# Shaping a minibinder against an Apea-like HEPN domain

Our target is an Apea-like HEPN domain-containing protein from Sphingobacteriaceae, possibly just one domain of it. The site is a largely helical surface, with a nonpolar stretch bordered by charged side chains, loops and short strands.

Target sequence: MERSTKQYLKDFRDDIRNDVNFDLLMEFFVVFSRFEFTLKIAGYLQDNVKNEARPDWLKYGLKKKETFDDYIDSLETGNELKMAIEYILINPPKKQFVGDGNMLIFALVPDENPSNTQKLCTYITRIRNNLFHGAKFLKSYGDSSRDWKLIHCALLVLSCWIDDDQNFRSWFFEG

Our starting binder, 75 residues long: MLRFLPFSPEELINDFAYSFRDAFRDQYDDFFGGDGDDDDDDDFDDDDDEEAFVQEMIEDFAFFSELFKEWLEEQ

Backbone model:
């Protein structure tokens, strides 16, 4: 195993200037979209989608929780990954709603799933979805620091999931 | 820099496009999907809202796709 996913992300980050949230966003697009490609290769596919392969984050979360929920609990206070997971769980990405007058609104709606791994799957996909209303998102007022931290924390979780499974990692980097 | 990654620009562009399509369908299903008891019956303004949503997503895709391709060329 030449470089871990964390090392690849660190190499991206060494090229990123401190103030360049744009590069963080682009890195998220690379890693998230490649993760979804890898889900499909690994066989995490939605049922009954004729002529179309779509990643199934629910199936992935159901399988991953078998080991990862306990792994989260085993991490020490102050561990970088544990802090990233806790940040996402405490500060979940806002959910989109149709409000009065058919206006798009964003509100805090925590996921009630008892599994932290399944919550992470829900929240990380929600982060991706929210970006694609994202011309307005990129212009957000002082709240942008929260959103950028969510993206950063999501990358740490995805990196861990890529490195945890040698076959998944191989598909992610090698196709 | 992309030349330090094991991915070709073509692979990354394809990955991005599929991810956007899945995001579009997730959000479309959330706002307009479901069985027969949601907001898509004929006595509701869903057709206008649906058209506006699709147009916004097309514009967002064009915006982010262009930025992503430019970013890839710089790497």
């Amino acid at each position: 195993m030449e470089r871990s996913t964390k090392q690849y992300l660190k190499d991206f980050r060494d090229d990123i200037r401190n103030d360049v949230n744009f590069d963080l966003l682009m890195e998220f697009f690379v890693v998230f979209s490649r993760f979804e490609f890898t889900l499909k290769i690994a066989g995490y596919l939605q049922d009954n989608v004729k002529n179309e392969a779509r990643p199934d984050w629910l199936k992935y979360g159901l399988k991953k929780k078998e080991t990862f929920d306990d792994y989260i609990d085993s991490l020490e206070t102050g561990n970088e990954l544990k802090m990233a997971i806790e940040y996402i769980l405490i500060n979940p990405p806002k959910k989109q709603f149709v409000g009065d007058g058919n206006m798009l609104i964003f509100a805090l709606v925590p996921d009630e799933n008892p599994s932290n791994t399944q919550k992470l799957c829900t929240y990380i996909t929600r982060i991706r979805n929210n970006l694609f209303h994202g011309a307005k998102f990129l212009k957000s007022y002082g709240d942008s620091s929260r959103d950028w931290k969510l993206i950063h924390c999501a990358l740490l979780v995805l990196s861990c999931w890529i490195d945890d499974d040698q076959n998944f990692r191989s598909w992610f980097f090698e196709g | 820099m992309l030349r330090f990654l094991p991915f070709s620009p073509e692979e990354l562009i394809n990955d991005f496009a599929y991810s956007f399509r899945d995001a579009f369908r997730d959000q479309y299903d959330d706002f307009f999907g479901g069985d027969g008891d949601d907001d898509d019956d004929d006595d509701f303004d869903d057709d206008d809202d649906e058209e506006a949503f699709v147009q916004e997503m097309i514009e967002d895709f064009a915006f982010f796709s262009e930025l992503f391709k430019e970013w890839l060329e710089e790497q």

The structures are computed rather than measured, so take every effect on binding as a prediction. Mutations are always in the binder, and I label target residues as such. Each variant faces the incumbent, the best design so far.

## L12K

We begin in helix 1, where L12 rests against target V30. With L12K, predicted binding is far weaker. Lysine still reaches that valine, but binder D22 and D26 lose their salt bridges to target R54. A charge on a nonpolar surface is probably costly.

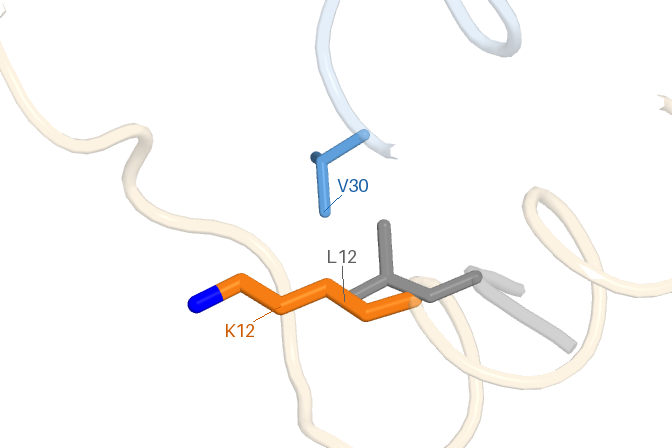
L12K beside target V30, with the old side chain gray, the new one orange and target residues blue. The close-ups each come from a single predicted structure, whose polar contacts are dashed; the text follows the consensus of the predictions, so the two can differ.

## L5P, D15A and F16V

Loop residue L5 has no steady partner. In helix 1, D15 pairs with target R34, and F16 lies against target F29 and F132. This variant is predicted to destabilize the complex greatly. Alanine gives up the salt bridge and valine only grazes the surface; either could matter, as could the proline.

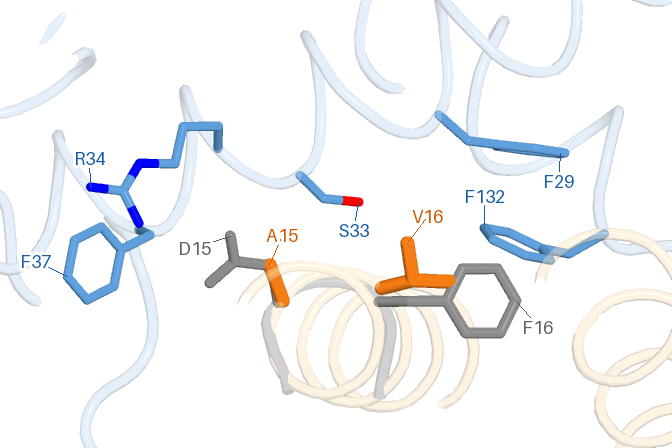
D15A and F16V with target F29, S33, R34 and F132.

## R21Q, A23M and R25N

Further along, R21 and R25 both pair with target E52, while A23 touches target R128 and F132. Predicted binding is essentially unchanged, so the incumbent stays. Methionine adds target N129, but both arginine salt bridges disappear, along with those of binder D26. Gains and losses may cancel.

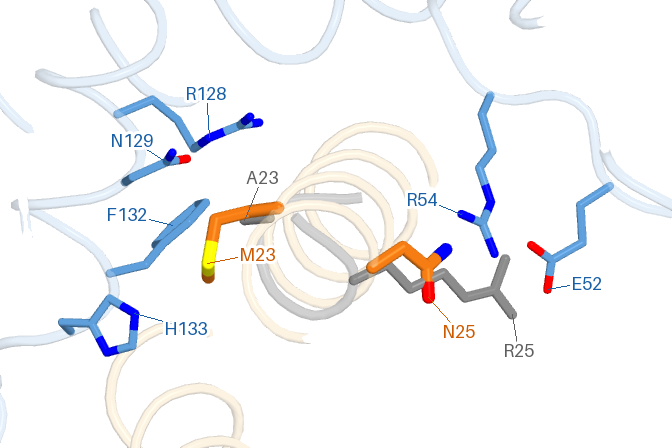
A23M and R25N with target E52, R54, R128, N129 and F132.

## R21K, E56R and W71F

R21, remember, pairs with target E52. In helix 2, E56 hydrogen-bonds to target H133, and W71 covers target F22, M26 and V30 while hydrogen-bonding to target D23. Predicted binding is reduced. R56 keeps the hydrogen bond, K21 loses the salt bridge, and F71 retains only target M26. The smaller ring is a plausible cause, though it is never tested alone.

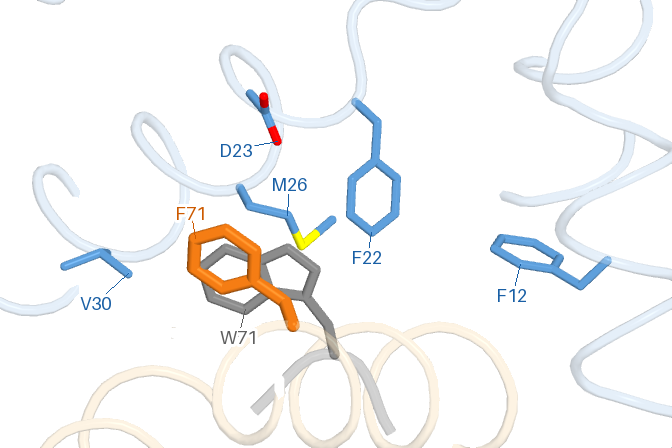
W71F with target F22, D23, M26 and V30.

## L5I, A23F and L67Y

L5 lacks a steady contact, A23 meets target R128 and F132, and L67 in helix 2 leans on target F22. Here predicted binding is much weaker. Both new rings touch more of the target, yet salt bridges to target R54 and R128 vanish. Perhaps the added bulk displaces neighbouring side chains.

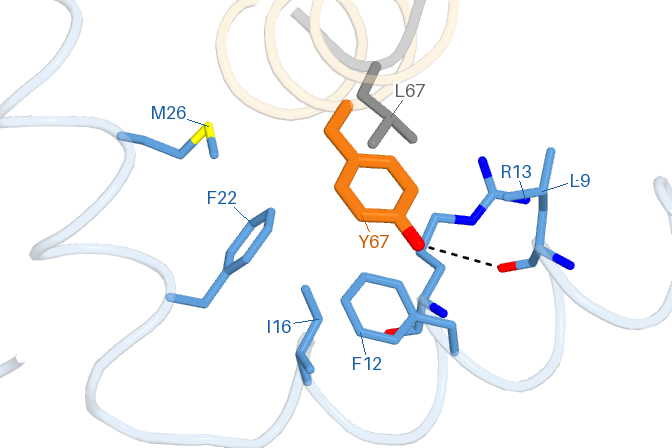
L67Y with target F12, R13, I16 and F22.

## M1I

At the binder's tip, M1 has no settled partner. M1I leaves predicted binding about the same. Isoleucine finds target L155, but a contact from a presumably mobile terminus may be worth little.

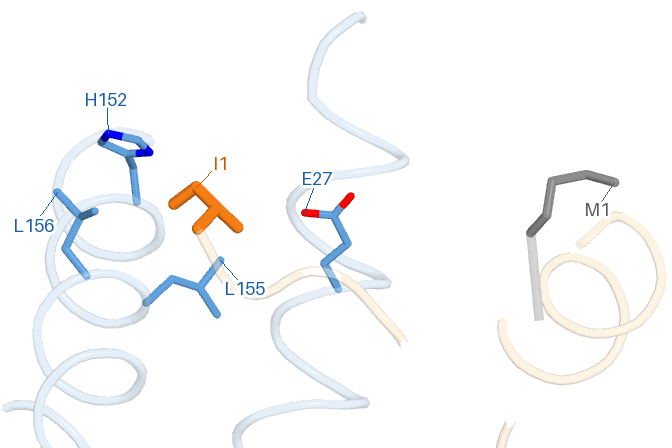
M1I near target E27 and L155, with the old binder laid onto the new pose.

## P6N

In the same loop, P6 sits against target F173. With asparagine, predicted binding is effectively unchanged. That contact disappears, suggesting it is dispensable, or offset as binder F63 meets target I16.

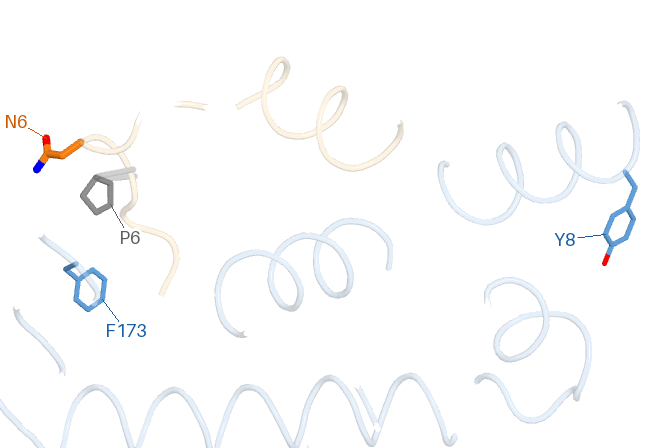
P6N with target Y8 and F173.

## F16I

We return to F16, which touches target F29 and F132. F16I is predicted to destabilize the complex. Isoleucine holds only target F29, and binder F68 loses touch with that residue. A branched aliphatic chain apparently cannot span this aromatic patch as a ring does.

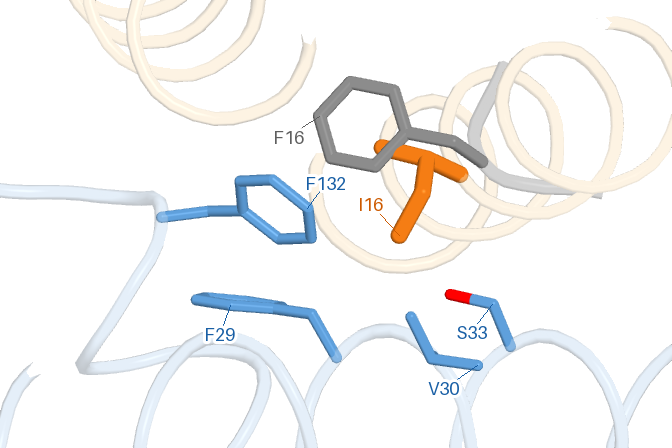
F16I with target F29, V30, S33 and F132.

## A23M

Now A23, beside target R128 and F132, changes alone. Predicted binding is stronger, and this variant becomes the incumbent. Methionine extends to target N129, while binder D22 pairs with target K40 and binder D26 hydrogen-bonds to target Q46. The flexible chain probably fills spare room, a benefit that R21Q and R25N may have masked earlier.

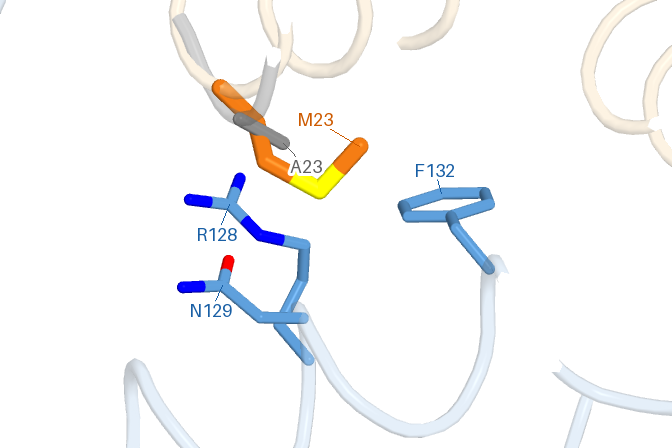
A23M with target R128, N129 and F132.

## F7L, D49L and F53W

In this incumbent, loop residue F7 contacts target R34, F172 and F173. In helix 2, D49 has no steady partner and F53 touches target H133. Predicted binding is improved, and we carry all three mutations forward with A23M.

L49 now lies along target N102, M103 and L104, and W53 spans target L104 and H133, while L7 keeps only target R34. Covering the strand with nonpolar side chains may outweigh the loop's losses, but we cannot credit any single mutation.

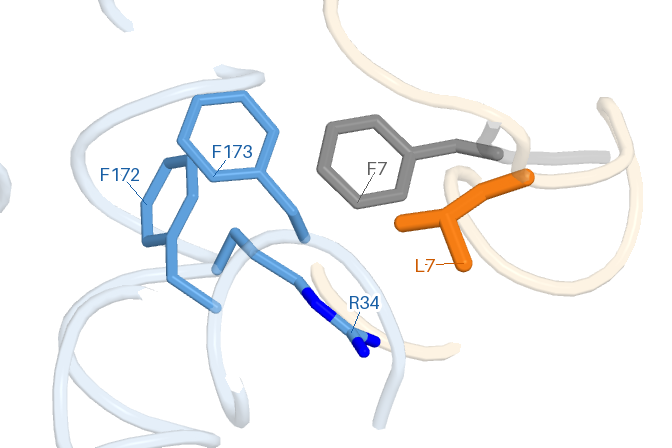
F7L with target R34, F172 and F173.

## R25N, D35G and D60N

R25 pairs with target E52, loop residue D35 has no regular contact, and D60 in helix 2 hydrogen-bonds to the backbone of target H133 and G134. Predicted binding hardly moves, so we keep the incumbent. N60 bonds to the backbone of target F132 instead. N25 sheds both the salt bridge and a repulsion from target R54, which may balance.

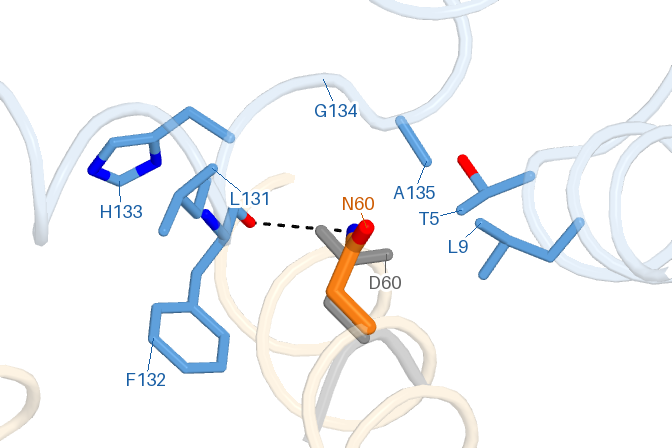
D60N with target F132, H133 and G134.

## D15N

D15 touches target S33 and forms a salt bridge with target R34. Removing its charge leaves predicted binding about level. Asparagine keeps both neighbours and hydrogen-bonds to the arginine, which now pairs with binder E11. Those replacements seem sufficient.

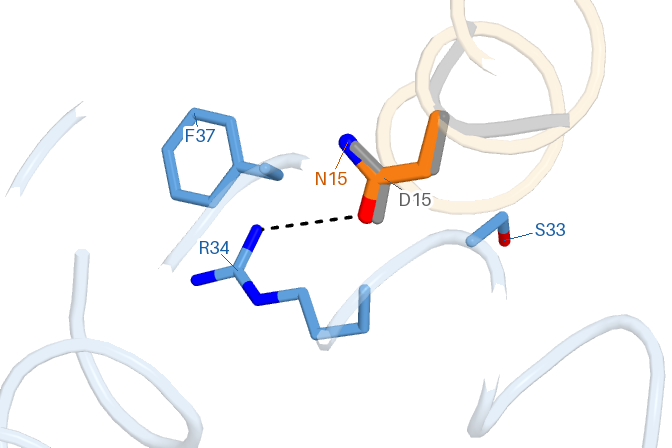
D15N with target S33, R34 and F37.

## D22T

D22 pairs with target K40 and rests against target R54 and P55. We see no real change in predicted binding. Threonine preserves the packing without the salt bridge, so that bridge likely adds little.

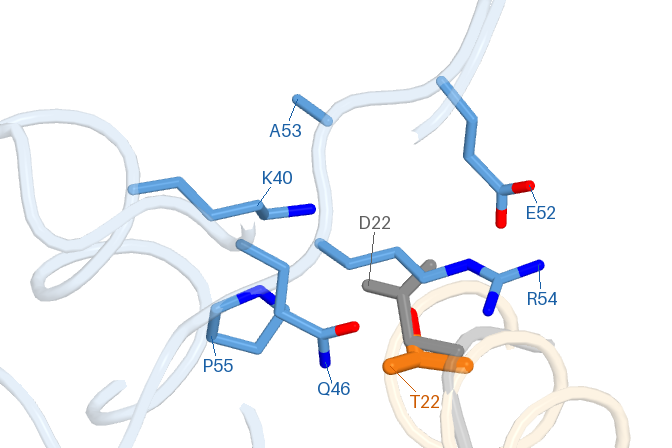
D22T with target K40, R54 and P55.

## D26E

A turn later, D26 bonds to target Q46 and R54. With D26E, predicted binding is much the same. The longer glutamate merely brushes both, suggesting that these polar links are not essential.

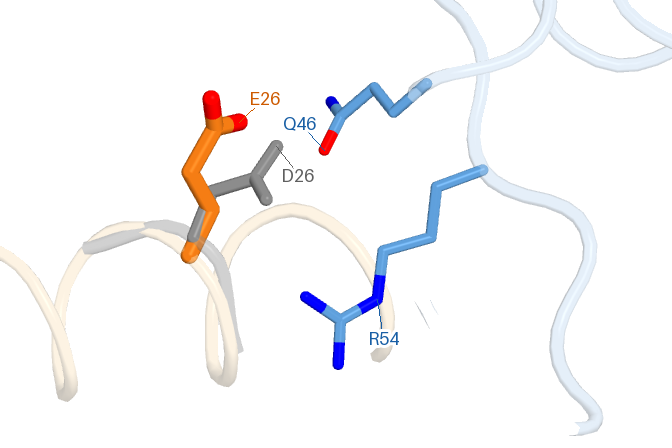
D26E with target Q46 and R54.

## D29E

D29, also in helix 1, forms a salt bridge with target R54. Lengthening it is predicted neither to stabilize nor to destabilize the complex appreciably. Glutamate keeps the charge and the bridge, which probably explains why.

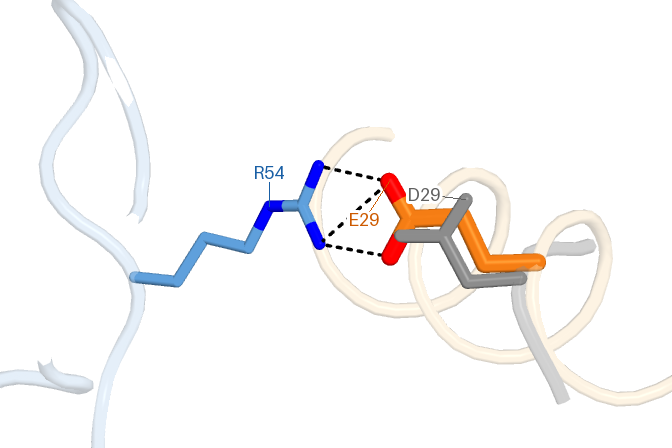
D29E with target R54.

## D22T, F63V and F64I

D22 pairs with target K40. In helix 2, F63 contacts target R13, I16 and L138, and F64 contacts target F29 and F132. Predicted binding is roughly unchanged. T22 again drops the bridge, V63 settles against target L9, F12 and R13, and I64 keeps both partners while adding target F12. Smaller nonpolar chains appear adequate here.

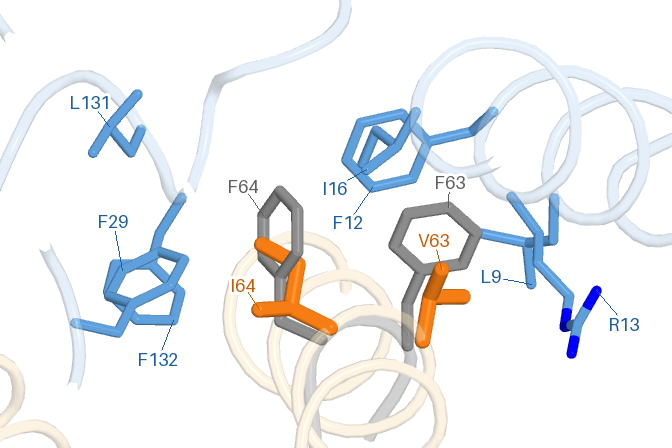
F63V and F64I with target L9, F12, R13, F29 and F132.

## M1N, L7I and D60Q

M1 touches target E27, L7 touches target R34, and D60 engages the target loop from F132 to G134. The variant matches the incumbent closely in predicted binding. I7 recovers target F172 and F173, N1 loses its partner, and Q60 trades backbone hydrogen bonds for contact with target L9. These exchanges may offset one another.

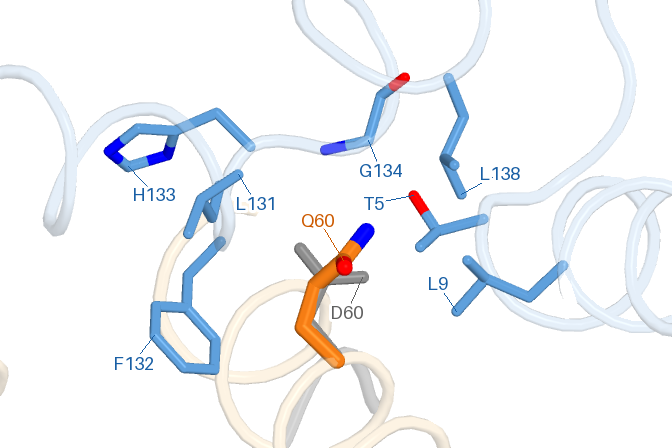
D60Q with target L9, F132, H133 and G134.

## A23M, F7L, D49L and F53W together

The best design carries these four mutations, and its predicted binding is far stronger than that of the start.

Final sequence: MLRFLPLSPEELINDFAYSFRDMFRDQYDDFFGGDGDDDDDDDFDDDDLEEAWVQEMIEDFAFFSELFKEWLEEQ

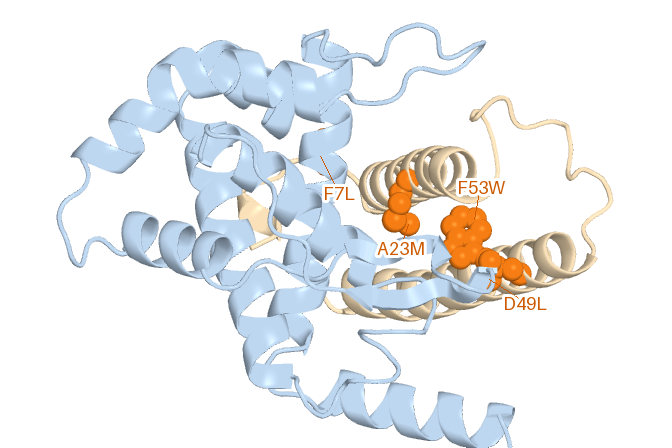
The whole final complex, target pale blue and binder pale orange, with side chains that differ from the start as orange spheres.

So what does this target want? The predictions favor nonpolar coverage around target F29 and F132, with an aromatic ring at binder position 16 and a flexible methionine at 23. With evidence only from combined mutations, they also favor L49 and W53 by target L104, and W71 across target F22, M26 and V30.

Binder position 15 accepts aspartate or asparagine facing target R34, and positions 63 and 64 tolerate smaller nonpolar chains. Individual salt bridges from positions 22, 25 and 26 look negotiable.

The predictions argue against lysine at binder position 12 and against losing the ring at 16. Less certainly, they discourage shrinking W71 or introducing bulky aromatics at 23 and 67 together, even when those rings touch more of the target.